User: What surface does this nanobody cover on its target, an anti-sigma factor antagonist from Micromonospora?

Target sequence: MKVARHAGDDGVVRLALAGELEMATVETLYDTVAEAIAAGRPGRLVIDLAGVTFCDSTGIGALLDARAAANSSGVAFQATNPRGVTRRTMQITGVFEVLTGATAA

Starting nanobody: QVQLVESGGGSVQAGGSLRLSCAASGRSILFFNMAWFRQAPGKERENVAVITAVGNNTYYAESVKGRFTISRDNAKNTVYLQMNSLKPEDTAVYYCAAAPPRSTIVTAPSAYDYWGQGTQVTVSS

This is the structural model for those sequences.
Amino acid sequence: MKVARHAGDDGVVRLALAGELEMATVETLYDTVAEAIAAGRPGRLVIDLAGVTFCDSTGIGALLDARAAANSSGVAFQATNPRGVTRRTMQITGVFEVLTGATAA
Amino acid sequence: QVQLVESGGGSVQAGGSLRLSCAASGRSILFFNMAWFRQAPGKERENVAVITAVGNNTYYAESVKGRFTISRDNAKNTVYLQMNSLKPEDTAVYYCAAAPPRSTIVTAPSAYDYWGQGTQVTVSS
Repeated sequence: MKVARHAGDDGVVRLALAGELEMATVETLYDTVAEAIAAGRPGRLVIDLAGVTFCDSTGIGALLDARAAANSSGVAFQATNPRGVTRRTMQITGVFEVLTGATAA
Repeated sequence: QVQLVESGGGSVQAGGSLRLSCAASGRSILFFNMAWFRQAPGKERENVAVITAVGNNTYYAESVKGRFTISRDNAKNTVYLQMNSLKPEDTAVYYCAAAPPRSTIVTAPSAYDYWGQGTQVTVSS
């Protein structure tokens, strides 16, 4: 799994993930999130999932941990662009709205 | 990968206080469960306190509840153990330990992947 980081002048840090998000790769996400929060504590952290081709329950757990870490640090969190199996897994496990910020309204 | 260095140990009279520090390097400890363990001569290493990854959840051994406080400063990549009302029974080598996130609170030494070298705490009568 690879991560592309983009920090804008708007206080938003965007992490674009590419590849598989699962037990062998989640440490890359953890390290990247920890660095993003430590480096300047952005107002918002956005995890772009468009390039994620596979995500299992370990990957979902890591996204939830990233959300918890951002929230506890006063950083707004959003995951974006889940596709295919990743989107369906998030919906089936009941975490789609929590991670993406989408509301039932 | 994670290096842990304890400091703040020493000798103190019973009833006194010490603050231990555990400086981590190599990786951020934000997503690690952090713990203090201790080992007295002739005894097995035992858990003293745990502070969970990300959250503010803590666990304390019964023998130290109300006297010891574990805390973390993620910005400094450091964990602390404030030890108050020290007793001679608290005499031990104190170790800092780190483990990645797991589904349960872990108090056994085998649950921890990274260890410091230890700092001696001696409490005189």

Advisor: It covers a helical face where alanines lie among larger hydrophobic and acidic residues. All structures and outcomes here are computed, with no measurement behind them. Each trial builds on the best design so far, called the reference, and is compared with it.

User: Trial 1 makes the binder changes S28Y, F31L and V54Y. In CDR1, S28 grazes target A34, and F31 nestles among target Y30, V33, A34, D65, A66 and A69. In CDR2, V54 meets target A69. What happens?

Advisor: A large predicted loss, with no reliable placement on the target. Leucine may underfill the space around F31, but no change is isolated.

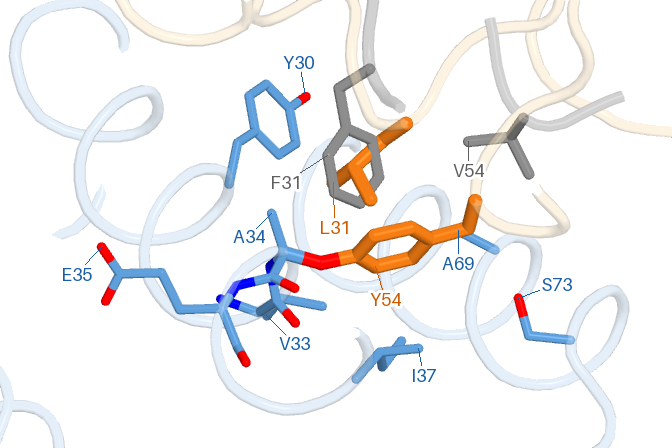
F31L and V54Y are shown near target Y30, A34 and A69, with old side chains gray, new ones orange and target residues blue. Only one of the repeated predictions is pictured each time, with dashes for its possible hydrogen bonds; the discussion ignores those that don't recur across predictions.

User: Trial 2 combines R27H, L30I and V54T. Binder R27 forms a salt bridge with target D31, while L30 and V54 rest on target A34 and A69, respectively.

Advisor: The predicted loss is large, and the binding geometry is uncertain. Histidine, shorter and mostly neutral, could forfeit the salt bridge.

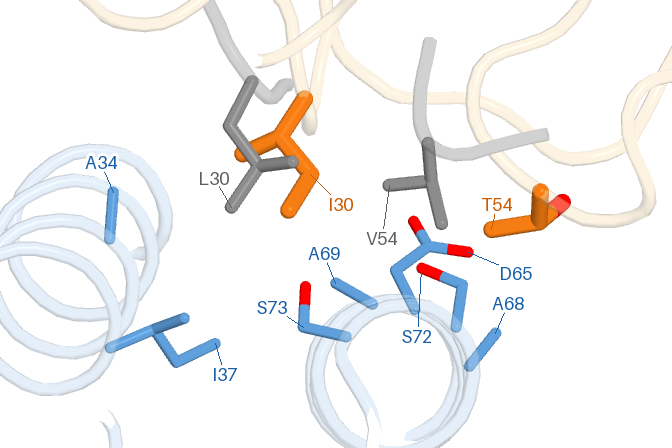
L30I and V54T appear beside target A34, I37 and A69.

User: Trial 3 is L30F alone, replacing the leucine against target A34.

Advisor: A predicted gain makes this the reference. F30 reaches target A34, I37, A38 and A69, so the ring probably buries more hydrophobic surface. In CDR3, R102 also gains packing against target G61, a hydrogen bond to its backbone and a salt bridge with target D65.

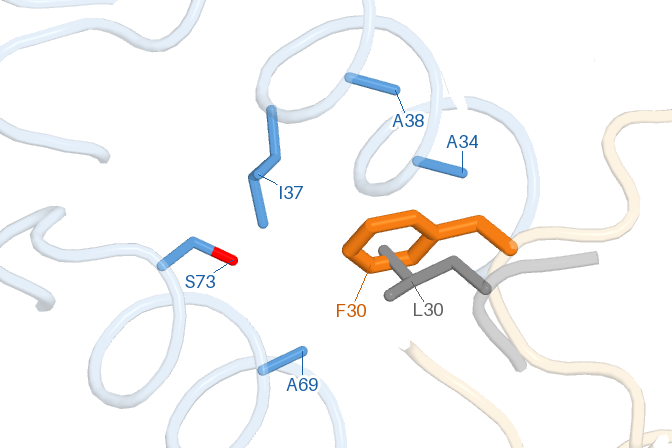
L30F is shown with target A34, I37, A38 and A69.

User: Trial 4 makes S28L, F30L and P101L. S28 brushes target D31 and A34, F30 holds the patch just described, and P101 in CDR3 touches target Y30.

Advisor: This is a predicted gain, and all three changes carry forward. The nanobody shifts: L28 meets target A34 and E35, L30 target A34 and A69, and L101 target Y30 and D65. Binder V54 picks up target A68, P100 replaces R27 in packing against target E27, and R102 leaves target G61. Packing by L28 and L101 may outweigh losing the ring.

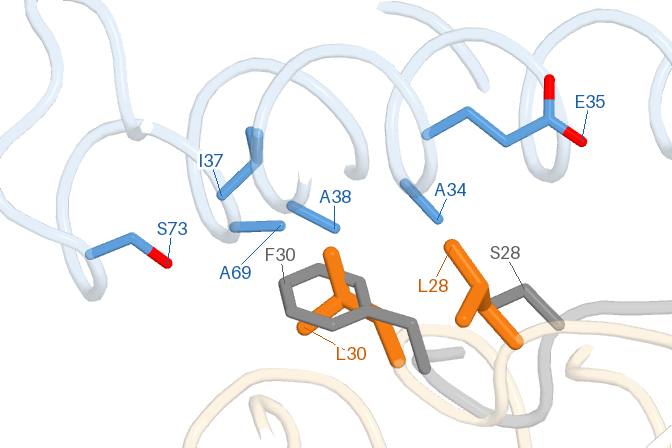
F30L and S28L appear near target A34, E35 and A69.

User: Trial 5 tries L28S, L101K and P109E. L28 lies against target A34 and E35, L101 against target Y30 and D65, and P109 has no lasting contact.

Advisor: The result is a large predicted loss. S28 only skims target A34, K101 forms a salt bridge with target D65 but gives up Y30, and binder V54 loses target A68. The charge pair apparently cannot make up for the lost packing.

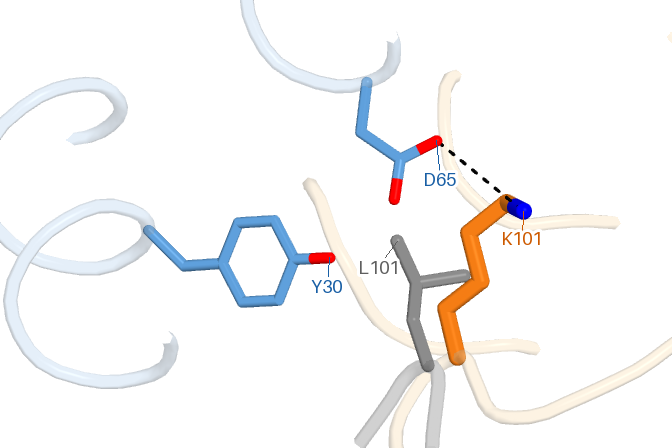
L101K is shown with target Y30 and D65.

User: What about trial 6, with L28I, L30Y and F31Y? All three old residues touch target A34, with F31 settled between the helices.

Advisor: They bring a large predicted loss and no dependable pose. A hydroxyl may fit poorly in the mostly nonpolar site of F31, though either other change could be responsible.

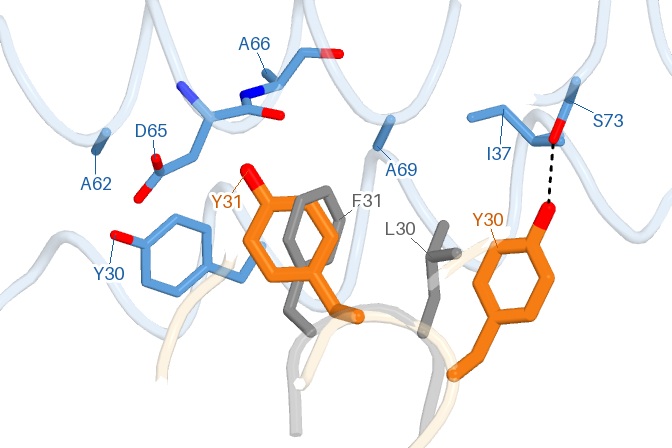
F31Y and L30Y appear among target Y30, I37, D65 and A69.

User: Trial 7 is L28S, G55E and A108L. Of these, only L28 steadily touches the target, at A34 and E35.

Advisor: A large loss is predicted. S28 hardly reaches target A34, and E55 and L108 make no stable contact, which suggests the missing leucine is the cause.

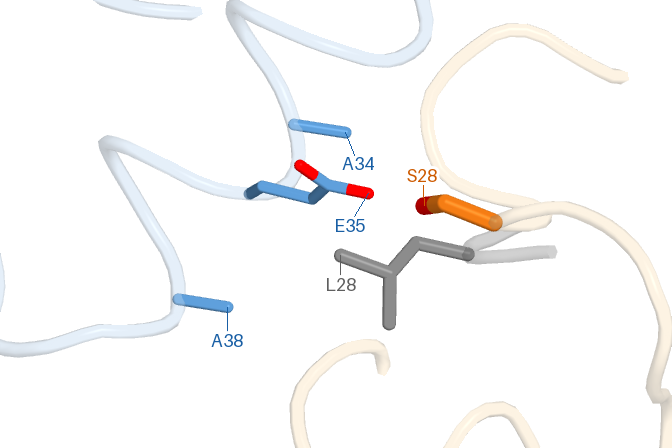
L28S is shown beside target A34, E35 and A38.

User: Trial 8 makes only L28F, at that same contact with target A34 and E35.

Advisor: On its own it causes a large predicted loss, leaving the complex unresolved. The rigid ring may be too bulky here.

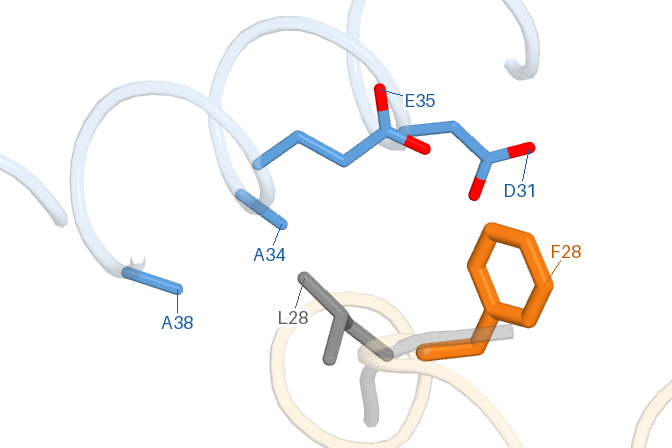
L28F, laid onto the earlier design's pose, appears near target D31, A34 and E35.

User: And trial 9, where L28D alone replaces that leucine?

Advisor: Again the predicted loss is large, with no trustworthy placement. Aspartate removes hydrophobic surface and is probably repelled by target E35.

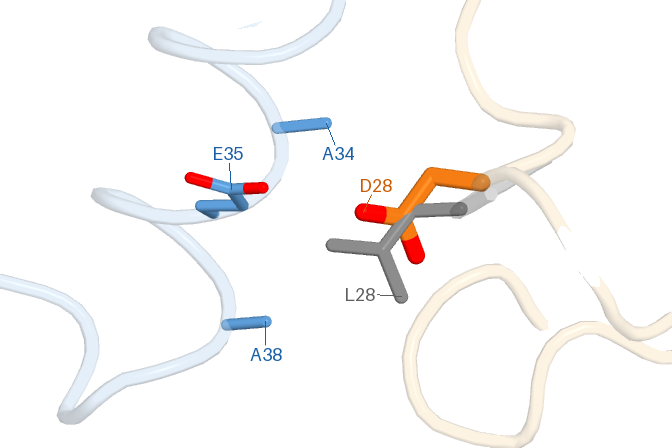
L28D is shown with target A34, E35 and A38.

User: Trial 10 combines R27K, L28H and V54W. R27 pairs with target E27 and D31, L28 covers target A34 and E35, and V54 meets target A68 and A69.

Advisor: It is a predicted loss, though a less severe one. K27 keeps the salt bridges, H28 adds target A38 and W54 adds target D65, while binder P100 loses target E27. These contacts do not readily explain the decline.

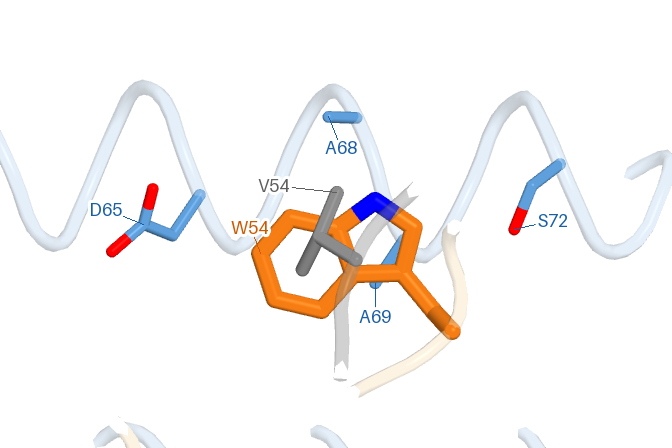
V54W appears beside target D65, A68 and A69.

User: Trial 11 makes R27S, L30W and P100R. R27 bridges to target E27 and D31, L30 touches target A34 and A69, and P100 rests on target E27.

Advisor: The design suffers a large predicted loss and finds no convincing pose. Lost salt bridges or crowding by tryptophan could each contribute.

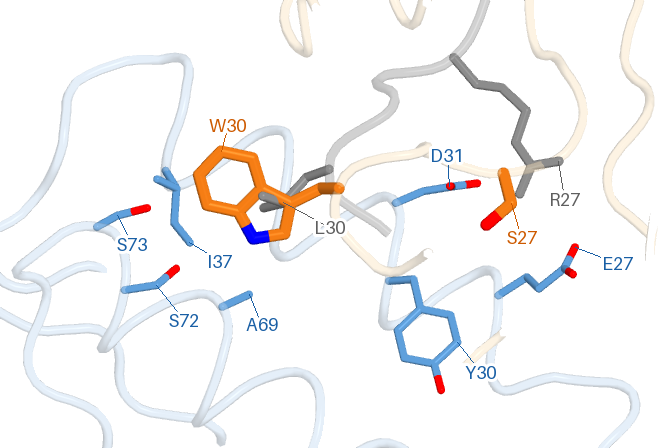
L30W and R27S are shown near target E27, D31, I37 and A69.

User: Trial 12 tries L28P, F31W and R102M. L28 lies on target A34 and E35, F31 sits between the helices, and R102 currently lacks a steady partner.

Advisor: A large predicted loss follows, with the placement in doubt. Proline may distort CDR1, and tryptophan may overfill the site of F31.

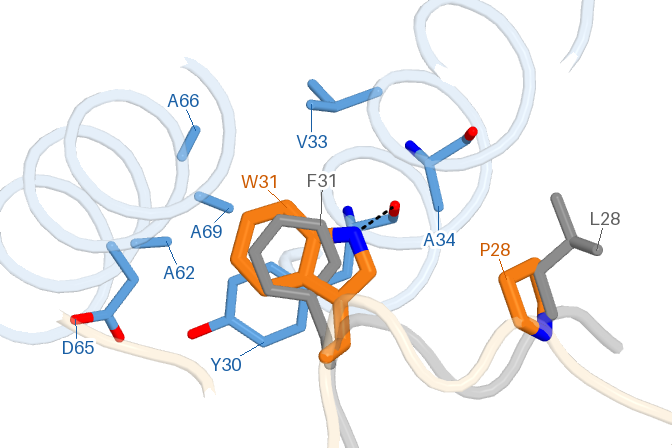
F31W and L28P appear among target Y30, V33, A34 and A66.

User: Trial 13 is T104S, at a CDR3 position with no persistent target contact.

Advisor: The prediction is essentially unchanged, so the reference keeps T104. Serine makes no steady contact either, so the methyl group likely matters little.

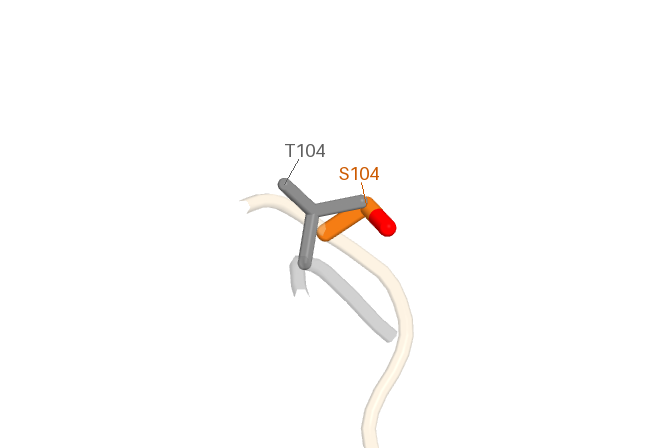
T104S is shown with no target residue close enough to draw.

User: Trial 14 combines V54Y, G55E and A99G. V54 touches target A68 and A69, while the others have no regular contact.

Advisor: The set gives a predicted gain and becomes the reference. Y54 keeps those contacts and adds packing and a hydrogen bond with target D65. E55 and G99 make no steady contact, and binder P100 loosens from target E27. Tyrosine plausibly drives the gain, but it is not isolated, and it also appears with different companions in trial 1's loss.

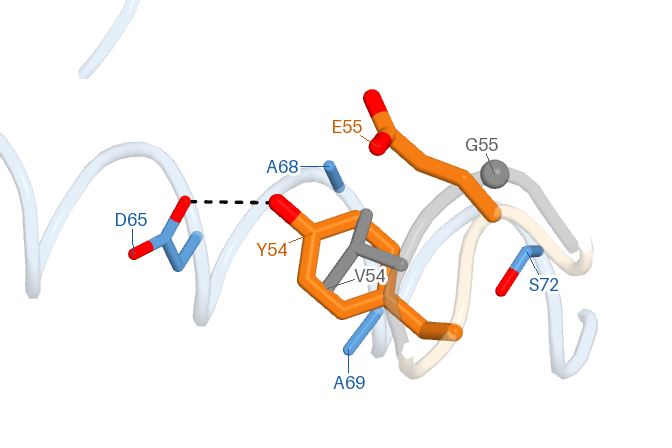
V54Y and G55E appear near target D65, A68 and A69.

User: Trial 15 makes L28Q, Y54W and P100I. L28 covers target A34 and E35, Y54 hydrogen-bonds to target D65, and P100 grazes target E27.

Advisor: The predicted loss is large, and no clear pose emerges. A polar residue at binder position 28 and removal of the tyrosine hydroxyl are both possible causes.

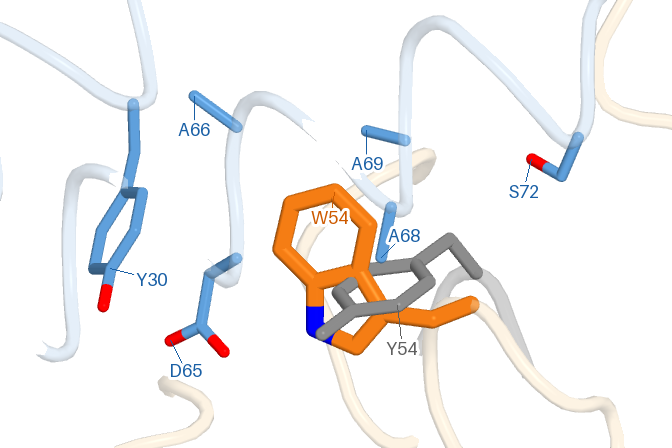
Y54W is shown beside target D65, A68 and A69.

User: Trial 16 tries L28T, Y54I and R102G. L28 and Y54 have those same contacts, and in this reference R102 engages target G61 and D65.

Advisor: This produces a large predicted loss. T28 touches only target A34, and G102 loses the arginine's contacts. I54 keeps its packing but trades the hydrogen bond with target D65 for a backbone one to S72, while binder L30 regains target A69. A weaker hold around target D65 and E35 is the likely cost.

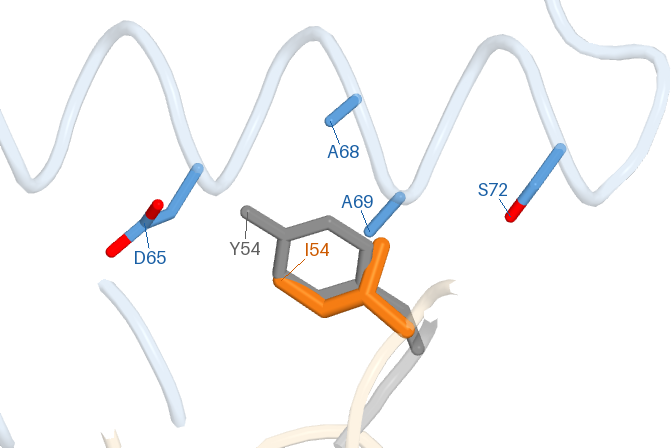
Y54I appears with target D65, A68, A69 and S72.

User: Which design comes out best, and what does this target want?

Advisor: The design from trial 14, a large predicted gain over the start, carries S28L, V54Y, G55E, A99G and P101L: QVQLVESGGGSVQAGGSLRLSCAASGRLILFFNMAWFRQAPGKERENVAVITAYENNTYYAESVKGRFTISRDNAKNTVYLQMNSLKPEDTAVYYCAAGPLRSTIVTAPSAYDYWGQGTQVTVSS

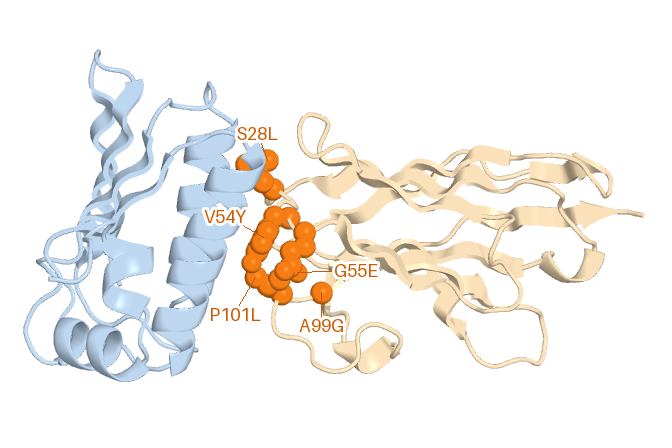
The whole final complex shows the target in pale blue, the binder in pale orange and side chains that differ from the start as orange spheres.

The predictions favor closely fitting hydrophobic residues on the binder: F31 between the helices, L28 and L30 over target A34, and L101 against target Y30 and D65. Around them they favor polar partners for the acids, with R27 at target E27 and D31, and Y54 and R102 at target D65.

The firmest warning is against phenylalanine or aspartate in place of binder L28. Position 30 accepts leucine or, in the starting background, phenylalanine. Replacing F31, putting lysine at 101 or removing the polar partners also looks unfavorable, though that evidence comes only from combined changes.